The target is ADP-ribose pyrophosphatase from Priestia.

Target sequence: MERYVEQMRKKIGASSLFVPSAMIIVVNEENKVLLLHRKDTETWGLPSGAMELGETFEEAAARQLKEETGLTAHKLQFMDILSGEDYYFKYPNGDEVYNIISVFLAIDPYGSLQCNFKEAKKLSFFSQDNLPPLEKRTSKVLLKVGATILE

Starting binder sequence: GEEEKEEVKEEAEEFKIAIDLRLILVRARLKRRRRKGDDDGGDDADLKEDEEELEYLKRKAREFDRIFDEAEESGDYSKLKDFLRRLRRRRRRR

Predicted structure:
């Protein structure tokens, strides 16, 4: 029942933890990207979250997309997997993570948008030309995902 | 000074994110159109436009990456600043 990261924090405290994660890009037909205003950082970021024990990256992505936005994707297209020093983060409570982020594009998403107010203040679509200030990990992911397309 | 260099880097990153999101959208749209297209060729003009836009965006993204990497390696951001200025003057999209 308890989430994996919560279990690990009980064992290791704030020490650095590798956290496999999924991050999901949702773009609508108006060329707008779905972002959440997160309570913990008070910045905008992509739908995302930690993988739970036993999940594939795709299963984690589908779960996080549904939990945070209410949406389901017809297909989750794998974009990239990102790791390293750029994906270090220290939370305000002192917890340290090195994320290992699988990035997916949601293909033909459907459902009604529902913000999960336990984790976020607001869900909105933004034009790529007028993005709000982005959470650091979201910015770094978005800077890198174009490389897969440039092949 | 250092503050001006950070402003140029932030602007460059915002531009690159916008390009990357546009690349993602155009590629996804192209794949959907190819999947839905039939053999009669009824939507060939739309496919050609998407293919041309994709190639344009790829060229700009590659040029950006080269100029950005050069700026980071040398510490001289003047070329990056000029590149961004030129792109603003020539963009048909906001």
């Amino acid at each position: 029942m308890e989430r994996y990261v919560e279990q690990m924090r009980k064992k290791i405290g704030a020490s650095s933890l590798f956290v496999p994660s999924a991050m999901i890009i949702v773009v609508n037909e108006e060329n707008k990207v779905l972002l959440l205003h997160r309570k913990d950082t008070e910045t905008w970021g992509l739908p995302s979250g930690a993988m739970e024990l036993g999940e594939t990256f795709e299963e984690a992505a589908a779960r996080q997309l549904k939990e945070e936005t209410g949406l389901t994707a017809h297909k989750l297209q794998f974009m990239d997997i990102l790791s390293g020093e750029d994906y270090y983060f220290k939370y305000p409570n002192g917890d340290e993570v090195y994320n290992i982020i699988s990035v997916f594009l949601a293909i033909d998403p459907y459902g009604s948008l529902q913000c999960n107010f336990k984790e976020a203040k607001k869900l909105s679509f933004f034009s790529q030309d007028n993005l709000p200030p982005l959470e650091k990990r979201t910015s770094k992911v978005l800077l890198k995902v174009g490389a897969t397309i440039l092949e | 000074g250092e503050e001006e260099k950070e402003e140029v880097k932030e602007e460059a990153e915002e531009f690159k994110i916008a390009i990357d999101l546009r690349l993602i959208l155009v590629r996804a749209r192209l794949k959907r159109r190819r999947r839905k297209g039939d053999d009669d060729g009824g939507d060939d003009a739309d496919l050609k436009e998407d293919e041309e836009e994709l190639e344009y965006l790829k060229r700009k993204a590659r040029e950006f990456d080269r100029i950005f990497d050069e700026a980071e390696e040398s510490g001289d951001y003047s070329k990056l600043k000029d590149f961004l200025r030129r792109l603003r003057r020539r963009r048909r999209r906001r």

All structures and binding effects described here are computed predictions, and none was measured in an experiment.

## Variant 1: positions 21, 25 and 58

Against the target, the Leu21→Trp/Leu25→Gln/Lys58→Met variant was predicted to perform far worse than the starting binder, which remained the current lead. On the binder's first helix, Leu21 had rested against target Val33, Gln128, Leu131 and Leu142, and Leu25 against target Val27 and Asn31. Lys58, on the second helix, had touched target Ile149 and Leu150. The variant had no reliable placement on the target. Tryptophan may have crowded a leucine-sized site, or glutamine weakened a nonpolar contact, but their effects could not be separated.

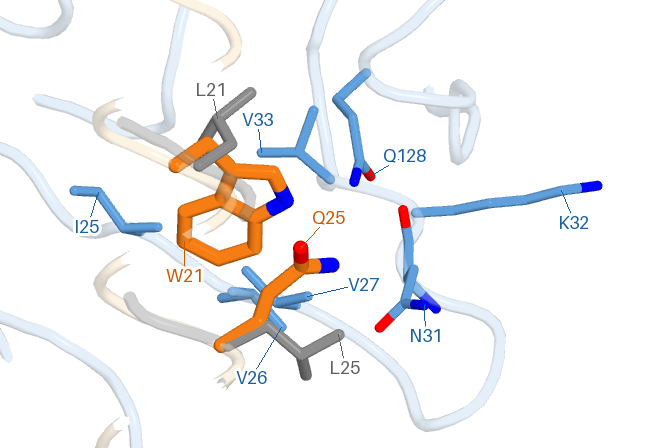
Leu21→Trp/Leu25→Gln laid onto the earlier pose near target Val27, Asn31, Val33 and Gln128, with old side chains gray, new ones orange and target residues blue. These views use one predicted model apiece and draw its polar contacts as dashes; the text goes by what most predictions agree on, which may be fewer bonds.

## Variant 2: positions 21, 23 and 93

With Leu21→Ala/Leu23→Arg/Arg93→Ile in place, the binder was predicted to fall far short of the current lead. Again, no dependable pose emerged. Alanine removed most of the side chain at position 21, while arginine put a charge where Leu23 had met target Ile149. Either could have disrupted hydrophobic packing. Arg93, on the binder's third helix, had made no lasting target contact.

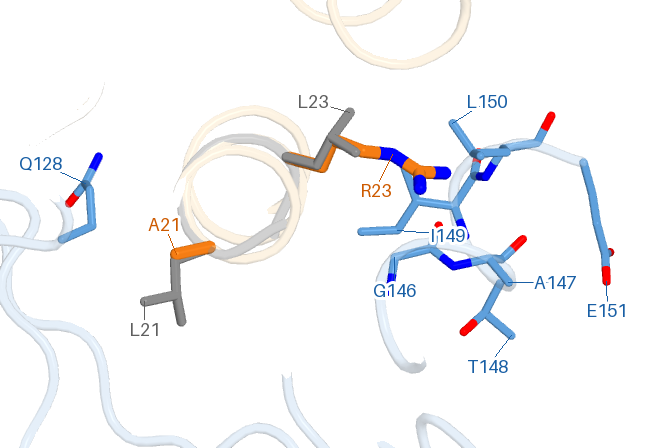
Leu21→Ala/Leu23→Arg laid onto the earlier pose near target Gln128, Ile149 and Leu150.

## Variant 3: position 22

The Arg22→Glu variant was expected to bind about as well as the current lead, and was not kept. Arg22 had hydrogen-bonded to target Asn31, whereas glutamate only grazed target Gln128. Binder Ile17 and Ile24 gained contacts with target Leu134 and Ile25, respectively, and binder Arg91 lost its salt bridge to target Asp129. These changes may have balanced, and the original hydrogen bond appeared dispensable.

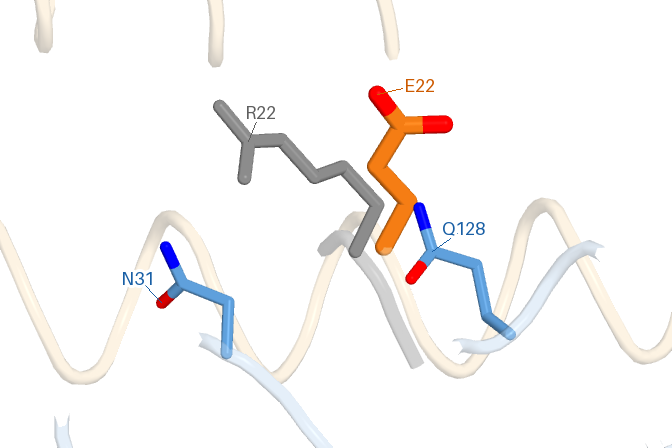
Arg22→Glu with target Asn31 and Gln128.

## Variant 4: positions 13, 22 and 61

The binder was altered by Glu13→Val/Arg22→Val/Ala61→Val, and its predicted grip loosened sharply. The contacts of Glu13 with target Leu143, Arg22 with target Asn31 and Ala61 with target Leu150 gave way to an uncertain pose. Valine branches close to the backbone and is a poor helix former, so three additions may have strained the binder's helices.

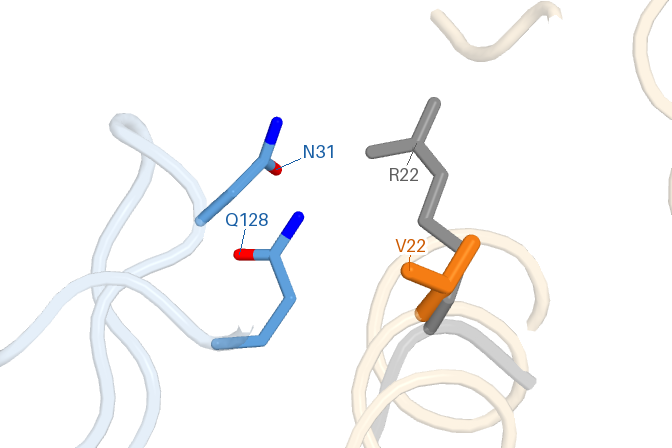
Arg22→Val with target Asn31 and Gln128.

## Variant 5: positions 22, 31 and 36

Arg22→Glu/Lys31→Arg/Lys36→Arg was evaluated and predicted to bind more strongly, becoming the current lead. Glu22 traded the hydrogen bond to target Asn31 for packing against target Gln128. Lys31 had only brushed target Gln77, but Arg31 lay against target Ile107. Position 36 made no stable contact before or after, and binder Arg29 gained a hydrogen bond to target Asn31.

Since Arg22→Glu alone had changed little, the gain probably required one or both new arginines, whose long side chains and flat tips can cover more surface than lysine.

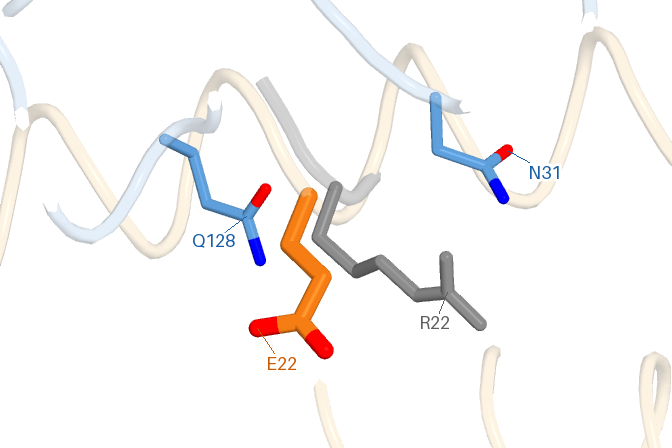
Arg22→Glu with target Asn31 and Gln128.

## Variant 6: positions 31, 32 and 36

Against the target, Arg31→Gln/Arg32→Tyr/Arg36→Glu made for a much worse predicted binder than the current lead. Arg31 had touched target Ile107 and Arg32 target Glu29, while Arg36 had no regular partner. The variant could not be placed with confidence. Removing three positive charges and adding a negative one plausibly made this end of the first helix a poor match for an acidic part of the target.

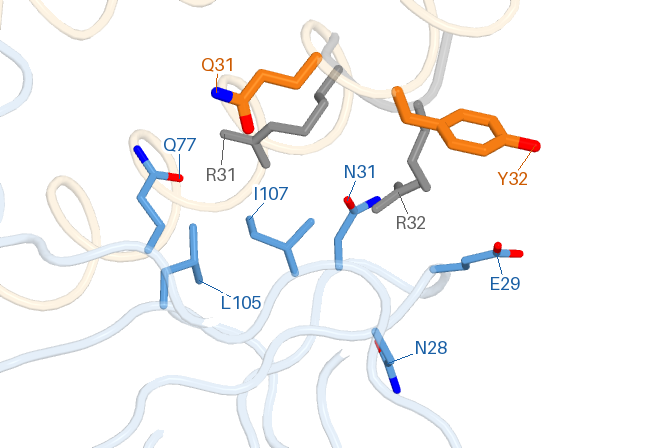
Arg31→Gln/Arg32→Tyr laid onto the earlier pose near target Glu29, Gln77 and Ile107.

## Variant 7: position 20

The Asp20→Tyr variant performed better than the current lead in the predictions and replaced it. Aspartate had touched only target Gly146, whereas tyrosine spread across target Leu143, Gly146, Ala147 and Leu150. Glycine and alanine leave a shallow hollow on a helix, and an aromatic ring probably covered this nonpolar surface better than a short, charged side chain. Binder Leu23 and Ile24 also gained contacts along that target helix, although Glu13 and Ile17 lost some.

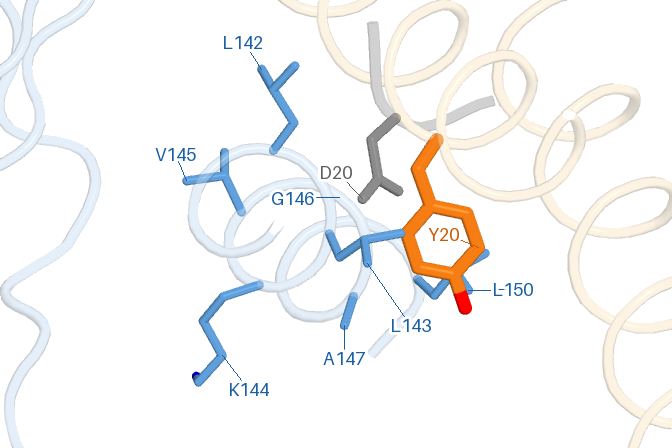
Asp20→Tyr with target Leu143, Gly146, Ala147 and Leu150.

## Variant 8: positions 23 and 32

With Leu23→Ala/Arg32→Glu in place, the modelled binder greatly underperformed the current lead. Leu23 had reached target Ile149 and Leu150, but alanine kept only Leu150. Arg32's salt bridge to target Glu29 was exchanged for one between Glu32 and target Lys75, and binder Ile24 lost target Leu142 and Gly146. The new charge pair apparently did not make up for these losses, though neither substitution could be blamed alone.

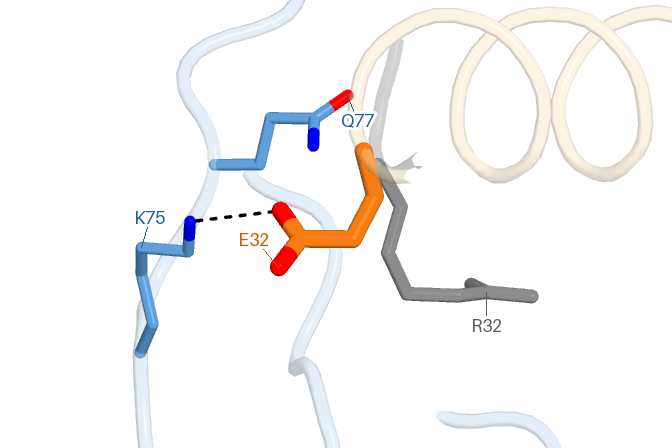
Arg32→Glu with target Lys75 and Gln77, the old binder laid onto the new pose.

## Variant 9: positions 21, 35 and 65

The Leu21→Tyr/Arg35→Gln/Asp65→Ile variant was expected to bind far more weakly than the current lead. Tyr21 kept leucine's partners, reached target Phe126, Ser127 and Leu142, and hydrogen-bonded to the backbone of target Val33 and Phe126. However, Gln35 touched target Ile107 in place of Arg35's salt bridge to target Asp108, and binder Ile24 lost target Gly146 and Ile149. Position 65 skimmed target Leu150 in both designs.

The larger ring may have displaced neighboring packing, or the lost charge may have mattered more. Extra contacts at one position did not guarantee a better interface.

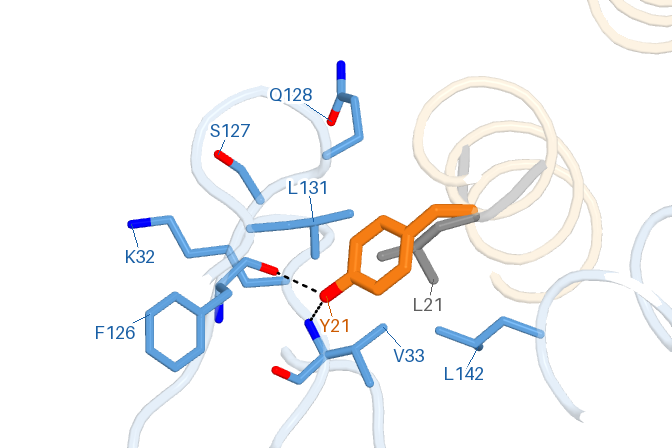
Leu21→Tyr with target Val33, Phe126, Gln128, Leu131 and Leu142.

## Variant 10: positions 24 and 29

Ile24→Met/Arg29→Lys altered the binder and greatly loosened its computed hold relative to the current lead. Ile24 had nestled among target Ile25, Leu142, Val145, Gly146 and Ile149. Methionine kept most of these, exchanging Gly146 for target Leu105, while Lys29 lost arginine's faint contact with target Asn31. Flexible methionine may have fitted less snugly than isoleucine, but these modest changes did not clearly explain so large a drop.

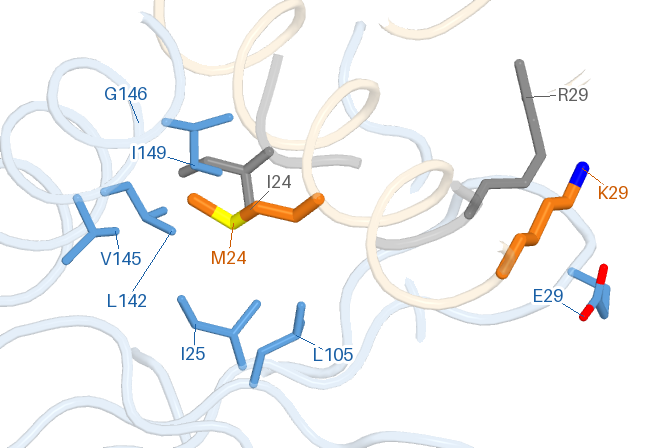
Ile24→Met/Arg29→Lys with target Ile25, Leu105, Leu142, Val145, Gly146 and Ile149.

## Variant 11: position 32

On evaluation, Arg32→Tyr was predicted to bind more weakly than the current lead. Tyrosine settled against target Ile107, giving up the salt bridge to target Glu29, and binder Arg35 ended up near the like charge of target Lys75. This single substitution suggested that position 32 was better served by a positive charge than by aromatic packing, consistent with the earlier variants that removed Arg32.

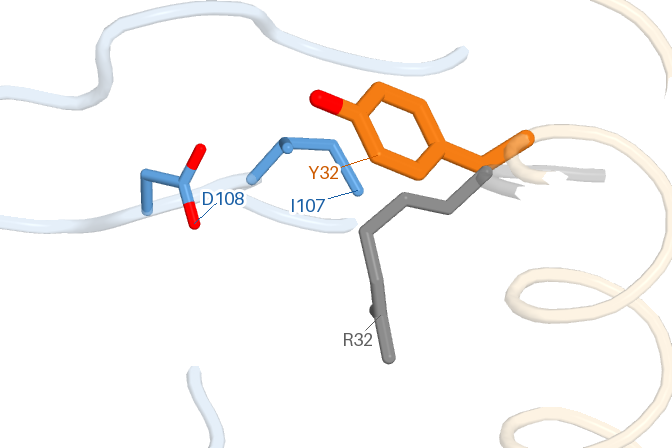
Arg32→Tyr with target Ile107 and Asp108, the old binder laid onto the new pose.

## Variant 12: positions 26 and 62

Val26→Ile/Arg62→Ala made for a far poorer predicted binder than the current lead. Position 26 had only marginal contact with target Asn31 either way. On the binder's second helix, Arg62 had hydrogen-bonded to the backbone of target Leu150, which an alanine side chain cannot do. Binder Arg91 also lost its salt bridge to target Asp129. Losing Arg62 seemed the likelier cause, although it was not tested alone.

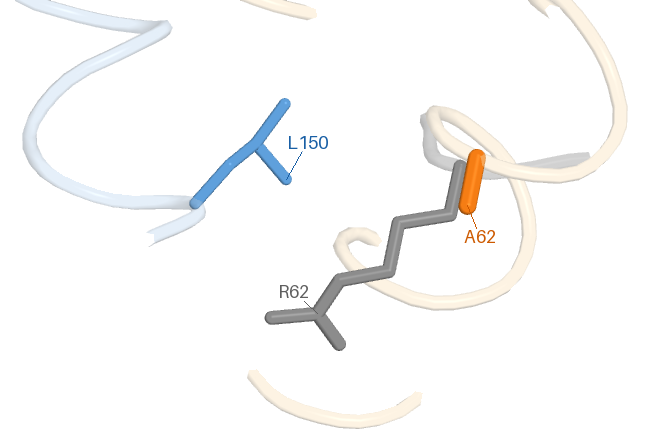
Arg62→Ala with target Leu150.

## Variant 13: positions 17 and 24

Against the target, the Ile17→Ala/Ile24→Val variant was predicted to fare much worse than the current lead. Ile17 had leaned on target Leu143, which alanine scarcely reached. Val24 retained target Val145 and Ile149 but lost Ile25, Leu142 and Gly146. Shortening both binder side chains probably left the hydrophobic center of the interface underfilled.

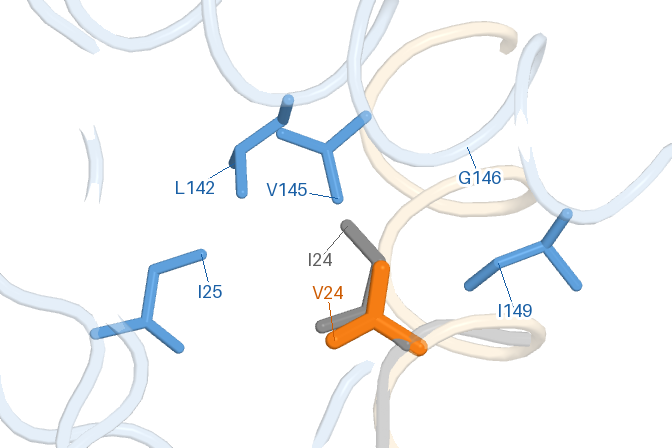
Ile24→Val with target Ile25, Leu142, Val145, Gly146 and Ile149.

## Variant 14: positions 17 and 90

With Ile17→Val/Arg90→Glu in place, the binder was predicted to outperform the current lead, and both substitutions were carried forward. Val17 preserved the contact with target Leu143, while position 90, on the third helix, had no persistent target contact with either side chain. Binder Ala28 lost target Val27 and Leu105. The contacts did not explain the gain, and neither substitution could be given the credit.

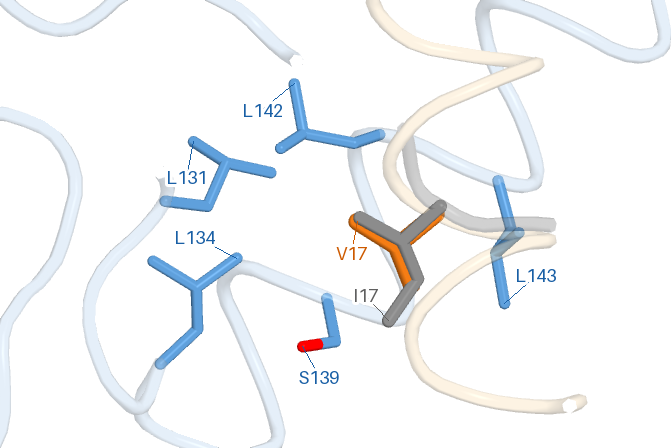
Ile17→Val with target Leu134, Ser139, Leu142 and Leu143.

## Variant 15: positions 8 and 23

The Val8→Ile/Leu23→Met variant was expected to bind about as well as the current lead, which stayed in place. Position 8 made no sustained target contact in either form, and Met23 met target Ile149 and Leu150 just as leucine had. A nonpolar side chain of similar size therefore seemed acceptable here.

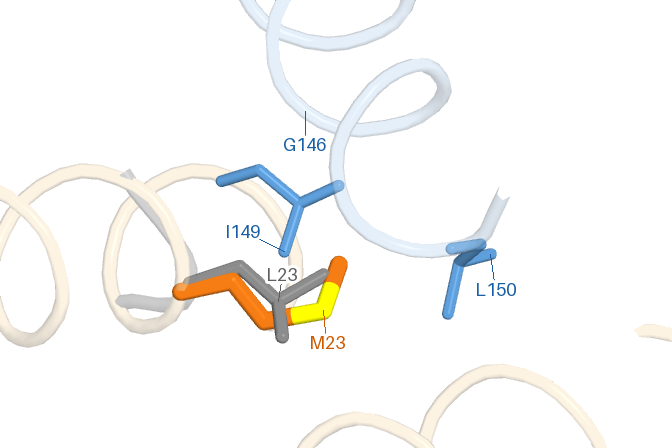
Leu23→Met with target Gly146, Ile149 and Leu150.

## The resulting binder

The best design was variant 14, with this sequence: GEEEKEEVKEEAEEFKVAIYLELILVRARLRRRRRRGDDDGGDDADLKEDEEELEYLKRKAREFDRIFDEAEESGDYSKLKDFLRRLRRERRRR

It carried Ile17→Val/Asp20→Tyr/Arg22→Glu/Lys31→Arg/Lys36→Arg/Arg90→Glu. It was predicted to bind far better than the starting binder, and its interface was modelled with confidence.

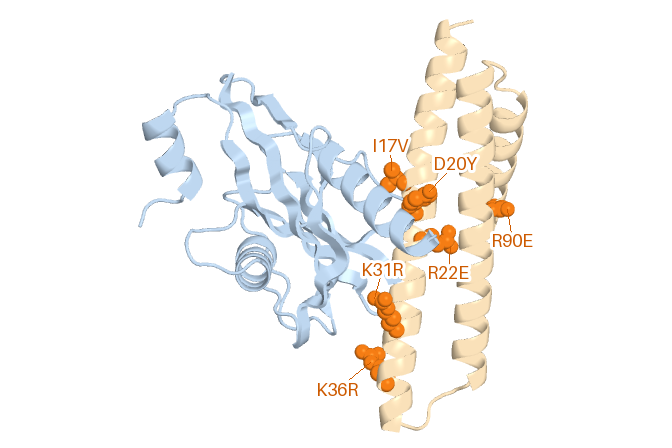
The whole final complex, with the target pale blue, the binder pale orange and side chains that differ from the start as orange spheres.

## What the predictions favor

The predictions favor a nonpolar face on the binder's first helix, laid against the target helix that runs from Leu142 to Leu150. An aromatic ring at binder position 20 had the clearest support, covering target Gly146 and Ala147. Around it, the favored residues were valine at 17, leucine or methionine at 23 and isoleucine at 24, with leucines at 21 and 25 reaching toward target Val33 and Val27.

At the edges, the predictions favor polar partners. In the final model, binder Arg32, Arg35 and Arg36 formed salt bridges in the target's Glu29 and Asp108 patch, and binder Arg91 and Arg94 paired with target Asp129. Binder Glu22 hydrogen-bonded to target Gln128, and binder Arg62 to the backbone of target Leu150.

The predictions argue against resizing Leu21, replacing Ile24, cutting positions 17, 23 or 62 down to alanine, and removing positive charge from positions 31 to 36. Apart from the loss seen with Arg32→Tyr, these cautions came from combined substitutions, so each is less certain on its own.